Designing a minibinder for a poppy phosphotransfer protein

The target is the histidine-containing phosphotransfer protein from Papaver.

Target sequence: MQGTLIRQQYDELVRMRGVVGLDFIVNVLTTFCNDMDDIISKLETQHMMRHPYIRPKWIEKIKESSHYVGSDKVTEACNEYQKAKKQRKAAKCERALLQLRREFNHVKSEFLEIIELERKIIRIQLQGPDTPAESTGSSSPRQP

Starting binder sequence: SEEERIRRTRESKESSKDKLENLISSVRASGGSEEELRSPRTVLGAAQAVQDIAILNVELDYAN

Predicted complex (target, then binder):
Amino acid sequence: MQGTLIRQQYDELVRMRGVVGLDFIVNVLTTFCNDMDDIISKLETQHMMRHPYIRPKWIEKIKESSHYVGSDKVTEACNEYQKAKKQRKAAKCERALLQLRREFNHVKSEFLEIIELERKIIRIQLQGPDTPAESTGSSSPRQP
Amino acid sequence: SEEERIRRTRESKESSKDKLENLISSVRASGGSEEELRSPRTVLGAAQAVQDIAILNVELDYAN
Repeated sequence: MQGTLIRQQYDELVRMRGVVGLDFIVNVLTTFCNDMDDIISKLETQHMMRHPYIRPKWIEKIKESSHYVGSDKVTEACNEYQKAKKQRKAAKCERALLQLRREFNHVKSEFLEIIELERKIIRIQLQGPDTPAESTGSSSPRQP
Repeated sequence: SEEERIRRTRESKESSKDKLENLISSVRASGGSEEELRSPRTVLGAAQAVQDIAILNVELDYAN
């Protein structure tokens, strides 16, 4: 998983599944992918409309969040954008945004594979979600 | 709507943060090692990163 959630960090999330909930990993990765995709689209639109004002705090936040989720390549694209903006090189800013999109699309693809694996794990663990620790194979009536 | 999404995001972040901070404190109180604290800290960092990105996404809608 190059440039994605580092396997060591994924293992740490798996260890905590019982504490934070069975669906935590799916929720974290799905929310990250959806919101990041939307954010990058908004930045691409702003740049195409010649709105040069991408606030430094927005790029810093993307960089920080991508690092904690384990994407070094997205972090590097953010660094290139910041560098190009300080140099007032619009063409380099555009290339850095394209790099950010490419690296995020790669990360998203890998995260979607992890999400599918986690959904299988959740389904297996829910093969008796309402079954109490009594007779096997019976339905789980919720009688008052 | 976007204001309610921000509020829900903040409330969810605060609840998850509290659970993880309590776990970290409990592990330390029982003499937990640095390795035992790695998992809770990783989850807290990931949860915070996701929350911050969700908030940023909403902020971008209002800035445009």

All structures and binding effects here are a prediction model's plausible estimates, and none has been measured.

The first mutant makes four changes to the binder: Leu20Phe, Ser39Asp, Leu60Asn and Asp61Ser. Originally, Leu20 touches target Val20, Ser39 hydrogen-bonds to target Glu12, Leu60 lies against target Ile39, Lys42 and Trp58, and Asp61 forms a salt bridge with that lysine. Predicted affinity decreases, so the starting sequence remains the working design. No reliable complex emerges, but plausible costs include a negative charge facing target Glu12, a lost salt bridge and reduced hydrophobic contact.

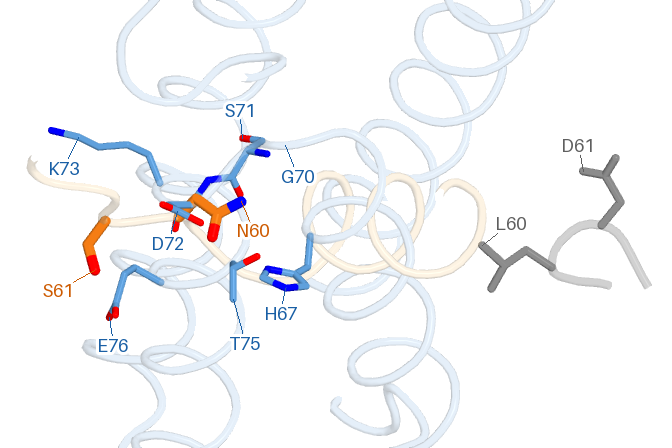
Leu60Asn and Asp61Ser are overlaid on the earlier pose, with old side chains gray, new ones orange and target residues, including His67, Asp72 and Lys73, blue. Dashes in these pictures mark polar contacts in a single prediction; a bond that most other predictions lack is treated as absent in the text.

Ser30Ala, in the binder's first helix, comes with Ala54Asp, in its second. Ser30 has no lasting target contact, and Ala54 only grazes target Asp35. The result is a predicted gain, and both changes enter the working design. Neither new residue holds a contact, but the binder shifts, bringing its Ser16 against target Val20 and Phe24 and its Lys19 against target Val19. Contacts at the changed positions do not explain the gain.

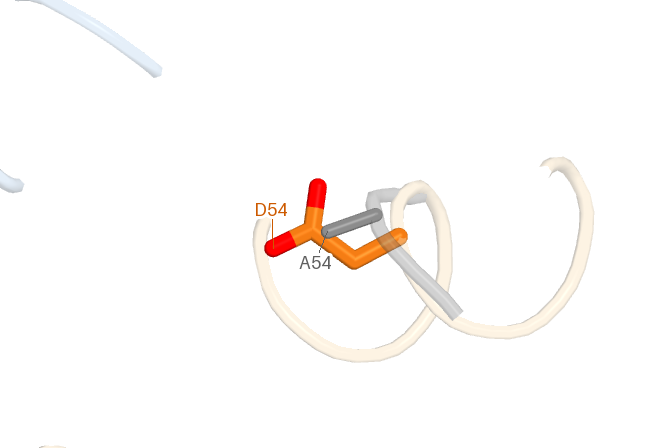
Ala54Asp is shown with the old binder overlaid on the new pose and no target residue near enough to draw.

Val43Ala trims a second-helix residue that touches target Met16, Phe24 and Leu29. Predicted affinity is about the same, and the change is set aside. Alanine still reaches target Met16 and Phe24. As the pose adjusts, the second helix gains contacts and the first loses some, which may balance out.

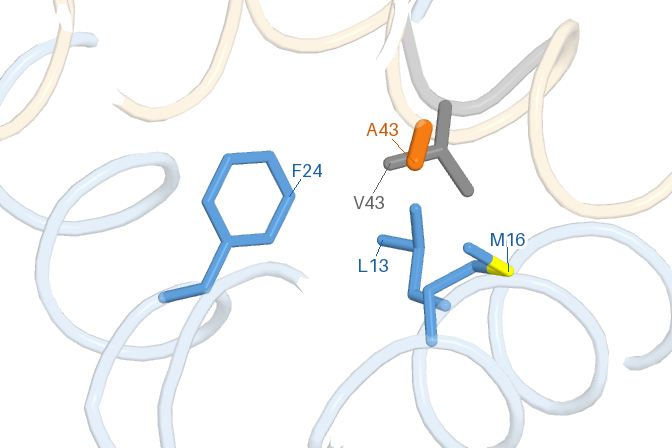
Val43Ala is shown in the new pose with target Leu13, Met16 and Phe24.

The next mutant combines Leu23Val, Leu37Glu, Asp52Ile and Leu56Gln. Binder Leu23 rests on target Arg15, Met16 and Val19, while Leu37 skims target Glu12, Asp52 meets target Tyr68, and Leu56 meets target Lys61. It is expected to be a much weaker binder and is dropped. Its placement is uncertain. Shortening one leucine and making two others polar may remove useful hydrophobic surface, and the new glutamate could repel target Glu12.

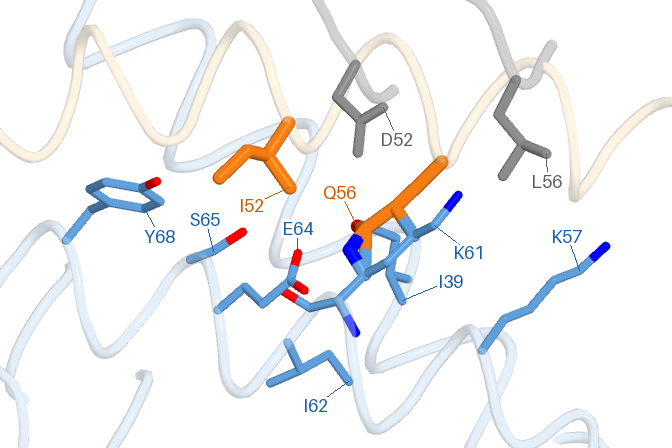
Asp52Ile and Leu56Gln appear with target residues including Ile39, Lys61 and Tyr68.

Lys19Met, Leu20Ala, Leu23Gly and Glu36Gln are tried together. The first three positions cover a target patch made of Arg15, Met16, Val19 and Val20, and binder Glu36 brushes target Glu12 and Arg15. A large predicted loss leaves the working design as it is. There is no dependable pose, but alanine and glycine probably cover the patch poorly, and glycine also tends to destabilize helices.

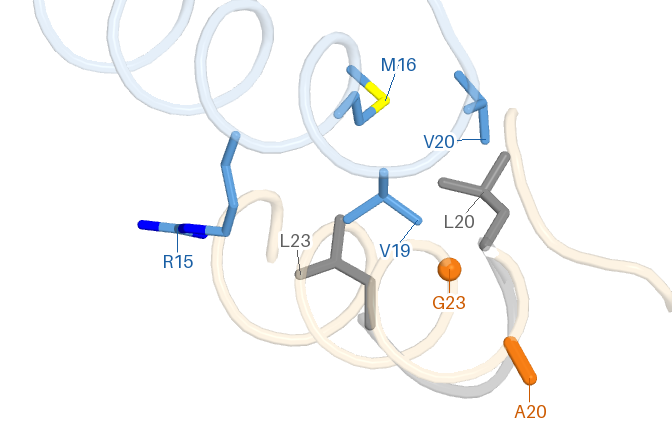
Leu23Gly and Leu20Ala are overlaid on the earlier pose beside target Arg15, Met16, Val19 and Val20.

Lys13Arg and Gly45Ile alter two marginal contacts, those of Lys13 with target Phe24 and of Gly45 with target Tyr68 and Val69. Predicted affinity decreases sharply, and neither is kept. The binder has no clear placement. One possibility is that glycine allows a close approach that branched isoleucine blocks, since a light contact need not mean spare room.

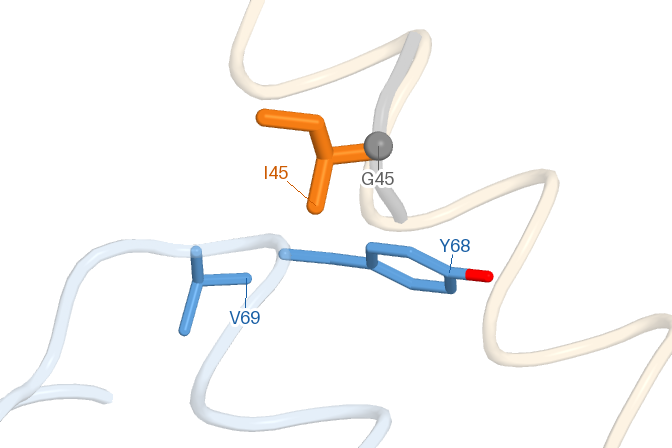
Gly45Ile is shown beside target Tyr68 and Val69.

Pro40Asp and Ala49Gln both fall in the second helix, where Pro40 touches target Glu12 and Met16, and Ala49 sits against target Phe32, Ser65 and Tyr68. The pair brings a large predicted loss and is discarded. With no trustworthy pose, the reasons are tentative: aspartate may repel target Glu12, and glutamine may be too long for alanine's space.

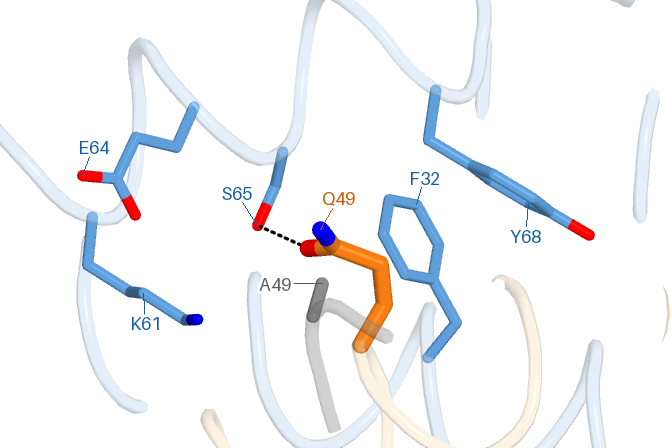
Ala49Gln appears among target residues including Phe32, Ser65 and Tyr68.

Leu23Ile and Asp52Trp revisit the leucine on target Arg15, Met16 and Val19 and the aspartate beside target Tyr68. This mutant is expected to bind far more weakly, so the working design stands. No convincing complex is predicted. Tryptophan may crowd the interface, or isoleucine, which branches nearer the backbone, may fit less well than leucine.

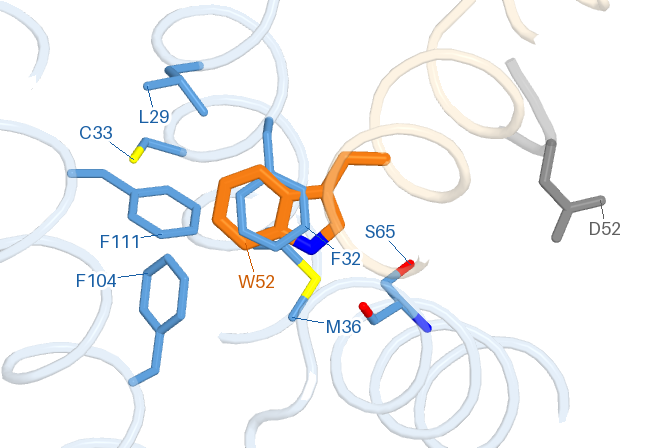
Asp52Trp is overlaid on the earlier pose, with target residues including Phe32, Met36 and Ser65.

Lys13Phe is now paired with Val43Ala. Lys13 scarcely reaches target Phe24, while Val43 contacts target Met16, Phe24 and Leu29. Predicted affinity increases, and both changes are carried forward. In a shifted pose, Phe13 lies across target Phe24, Asn27, Val28 and Thr31, and Ala43 retains target Met16 and Phe24. Because Val43Ala alone makes little difference to the same design, the phenylalanine probably drives the gain by covering a largely nonpolar surface.

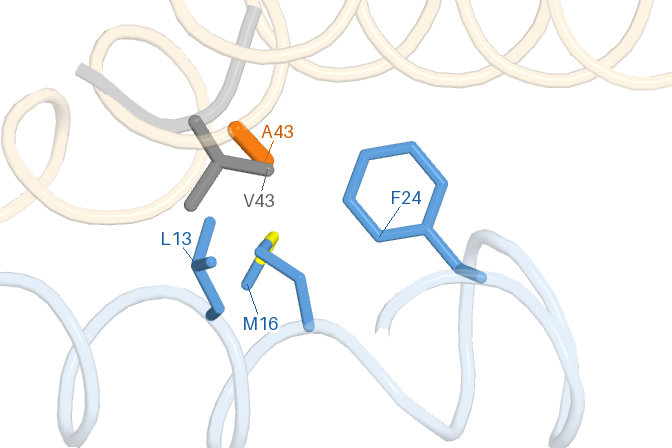
Val43Ala is shown beside target Leu13, Met16 and Phe24, with the old binder overlaid on the new pose.

Ala46Tyr enlarges a second-helix residue that only just reaches target Leu13, Val28 and Tyr68. The mutant is expected to be a stronger binder and becomes the working design. Tyrosine settles among target Gln9, Leu13, Val28, Leu29 and Val69, hydrogen-bonding to Gln9 and the backbone of Val69. It seems to suit this pocket because the ring fills hydrophobic space while the hydroxyl finds polar partners.

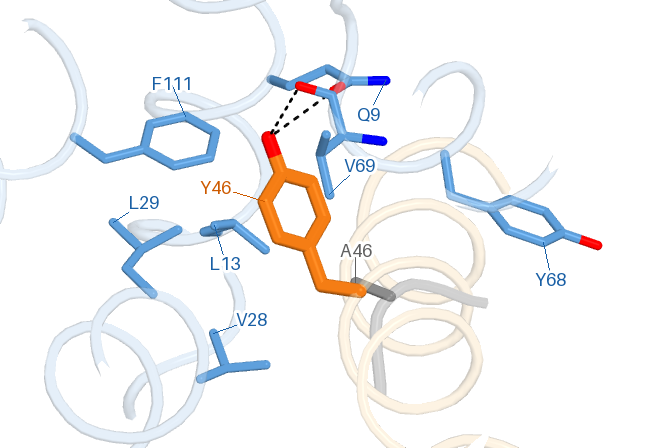
Ala46Tyr appears with target residues including Gln9, Leu13, Leu29 and Val69.

Ala43Ser and Leu60Met come next. Ala43 touches target Met16 and Phe24, and Leu60 touches target Ile39, Lys42, Leu43 and Trp58. Predicted affinity holds roughly steady, and neither is adopted. Both replacements keep the same partners, although binder Glu59 loses a salt bridge to target Lys57. Serine is still small and methionine still hydrophobic, which may explain the tolerance.

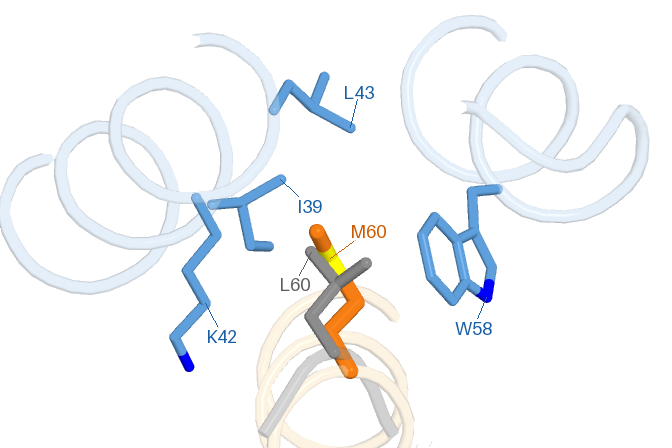
Leu60Met is shown with target Ile39, Lys42, Leu43 and Trp58.

Thr9Ser alters a residue grazing target Thr31, and the accompanying Val50Ile enlarges one seated on target Val28, Thr31 and Phe32. The outcome is a predicted loss, and the pair is left behind. Both keep their neighbors, but binder Ala47 leaves target Phe24 and binder Asn57 loses a backbone hydrogen bond with target Lys42. The larger isoleucine may nudge the helix, though its effect is not isolated.

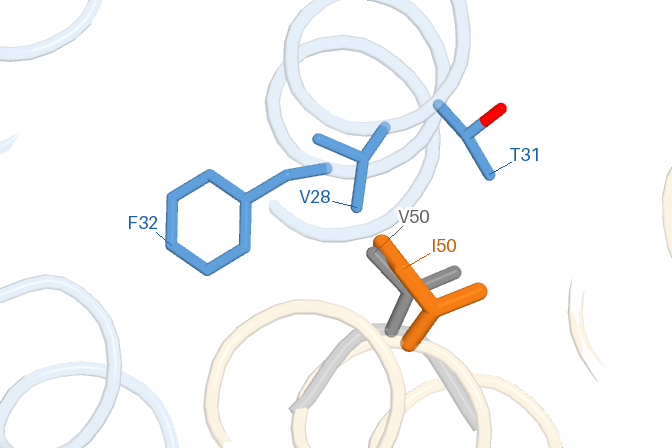
Val50Ile is shown against target Val28, Thr31 and Phe32.

Phe13Arg and Ala47Asp introduce charges where Phe13 contacts target Asn27, Val28 and Thr31, and Ala47 contacts target Phe24. Predicted affinity decreases steeply, and the working design is retained. The pose is unresolved, but burying charged groups against this mostly nonpolar surface would probably strip them of water with little compensation.

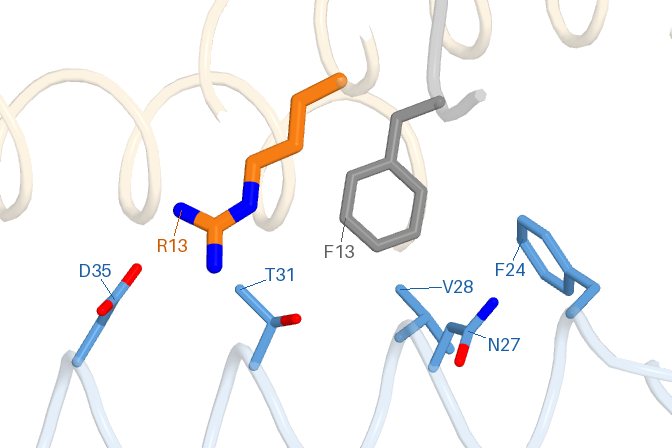
Phe13Arg is overlaid on the earlier pose near target residues including Phe24, Asn27, Val28 and Thr31.

Another mutant carries Arg38Glu and Leu56Phe. Arg38 lies against target Glu12, and Leu56 nestles among target Ile39, Trp58, Lys61 and Ile62. It is expected to be a weaker binder and is not kept. Glu38 puts a negative charge beside target Glu12, while Phe56 touches target Lys57, Trp58 and Lys61 but neither isoleucine. Repulsion and a shallower hydrophobic fit could both contribute.

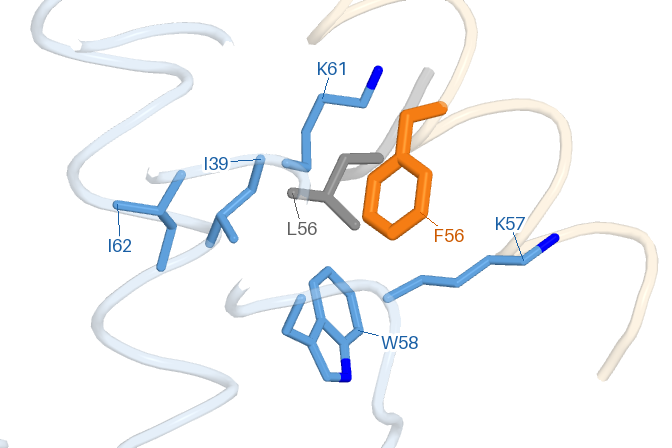
Leu56Phe appears with target Ile39, Lys57, Trp58, Lys61 and Ile62.

Ser16Leu and Arg38Tyr replace the serine on target Val20 and Phe24 and the arginine on target Glu12. A predicted loss follows, so both are set aside. The new residues keep those partners, but binder Leu20 and Leu23 lose touch with target Met16. Leucine's bulk may prop the first helix away, and tyrosine lacks the positive charge that complements glutamate.

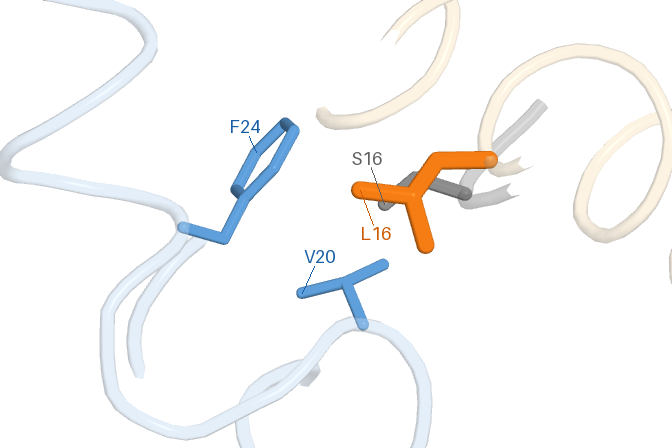
Ser16Leu is shown beside target Val20 and Phe24.

Ser16Ala alone changes the same serine facing target Val20 and Phe24. Predicted binding is essentially unchanged, and serine stays in the working design. Alanine makes the same contacts, suggesting that the hydroxyl contributes little.

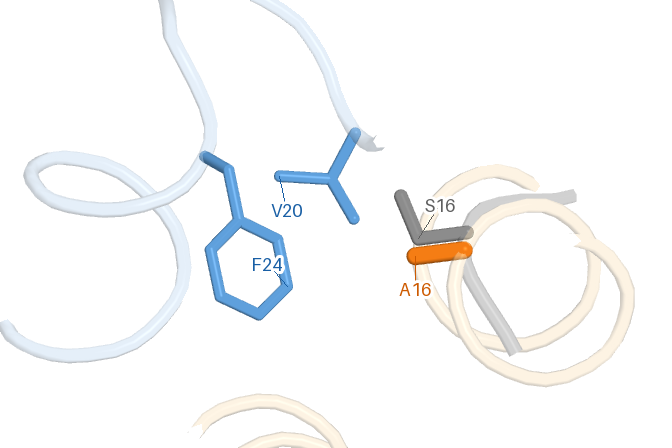
Ser16Ala is shown beside target Val20 and Phe24.

Ser16Ala returns alongside Glu2Met, Asp54Ala and Glu59Arg. Ser16 still touches target Val20 and Phe24, and Glu2 has no stable target partner. Asp54 now lies near the like-charged target Asp35, while Glu59 forms a salt bridge with target Lys57 and a hydrogen bond with target Trp58. The combination gives a predicted gain, and all four are adopted. Ala16 keeps serine's contacts, Ala54 grazes target Thr31 and Asp35, and Met2 and Arg59 hold no target contact. Elsewhere, binder Asp52 gains a salt bridge to target Lys61, and binder Asn57 a hydrogen bond to target Asp35. Relief of repulsion at position 54 is plausible but unproven, especially as that aspartate arrived in an earlier favorable pair.

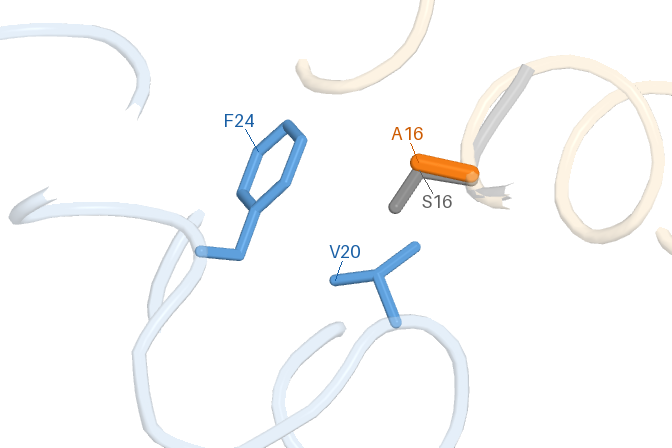
Ser16Ala appears with target Val20 and Phe24.

Phe13Tyr, Leu23Ala, Ala43Val and Leu56Glu span both helices. Phe13 touches target Val28 and Thr31, Leu23 target Met16 and Val19, Ala43 target Met16 and Phe24, and Leu56 target Ile39, Trp58, Lys61 and Ile62. Predicted affinity decreases greatly, and the mutant is discarded. Tyr13 adds hydrogen bonds and Val43 broadens its contacts, but Ala23 loses the target, Glu56 retains only target Trp58, and binder Tyr46 loses its hydrogen bond to target Gln9. Removing the two leucines likely outweighs the additions.

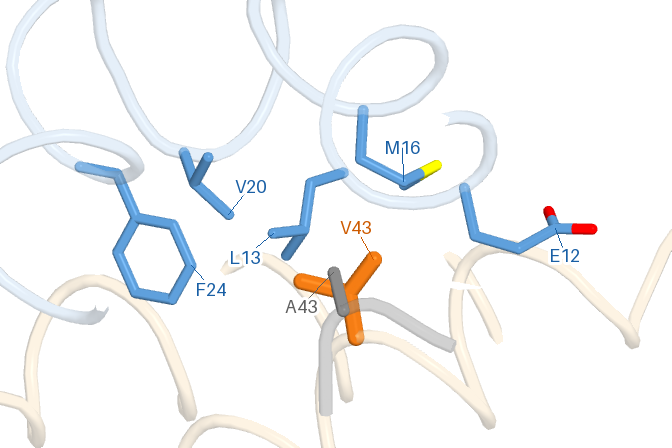
Ala43Val is shown among target Glu12, Leu13, Met16, Val20 and Phe24.

Ala16Tyr, Leu23Phe, Pro40Val and Thr42Phe add bulk. Ala16 contacts target Val20 and Phe24, Leu23 target Met16 and Val19, Pro40 target Met16, and Thr42 target Gln9 and Glu12. The mutant is expected to bind about equally well and is not adopted. Tyr16 hydrogen-bonds to target Asp23 and Asn27, Val40 stays on target Met16, and Phe42 extends to target Leu13 and Tyr68. However, Phe23 keeps only target Val19, and binder Arg38 loses its salt bridge to target Glu12, so gains and losses may cancel.

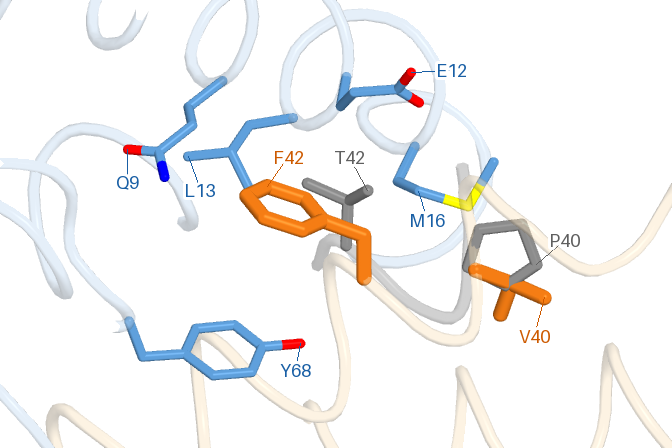
Thr42Phe and Pro40Val appear with target Gln9, Glu12, Leu13, Met16 and Tyr68.

The best design overall carries Glu2Met, Lys13Phe, Ser16Ala, Ser30Ala, Val43Ala, Ala46Tyr and Glu59Arg, with position 54 back at alanine. Its interface is modelled with confidence, and it is expected to be a much stronger binder than the starting design.

Final binder sequence: SMEERIRRTRESFESAKDKLENLISSVRAAGGSEEELRSPRTALGYAQAVQDIAILNVRLDYAN

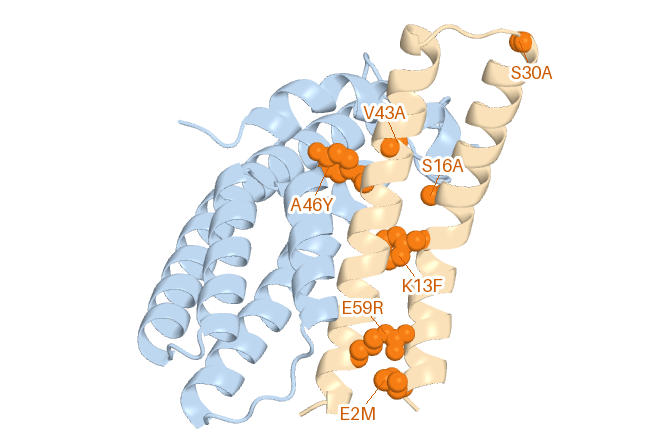
The final complex shows the target in pale blue and the binder in pale orange, with side chains that differ from the start as orange spheres.

The predictions favor a binder that covers this target's hydrophobic surface with well-sized side chains. The clearest support is for tyrosine at binder position 46, in the pocket by target Leu13, Leu29 and Val69, followed by phenylalanine at 13, over target Val28 and Thr31. Evidence from combined changes suggests keeping leucines at binder positions 20 and 23 against target Met16, valine at 50, leucine at 56, and leucine or methionine at 60 near target Trp58. Binder Ile53, never varied, lies centrally against target Phe32 and Ile39, and a small residue suffices at position 43.

Around this core, the favored design pairs binder Arg38 and Ser39 with target Glu12, Asp52 with target Lys61, Asn57 with target Asp35, and Asp61 with target Lys42. The predictions disfavor mutants that put acids near target Glu12, place charges on the patch around target Phe24, shrink the contacting leucines or make them polar, or add bulk at binder positions 45, 49 and 52. These warnings all come from changes made in groups, so each is less certain on its own.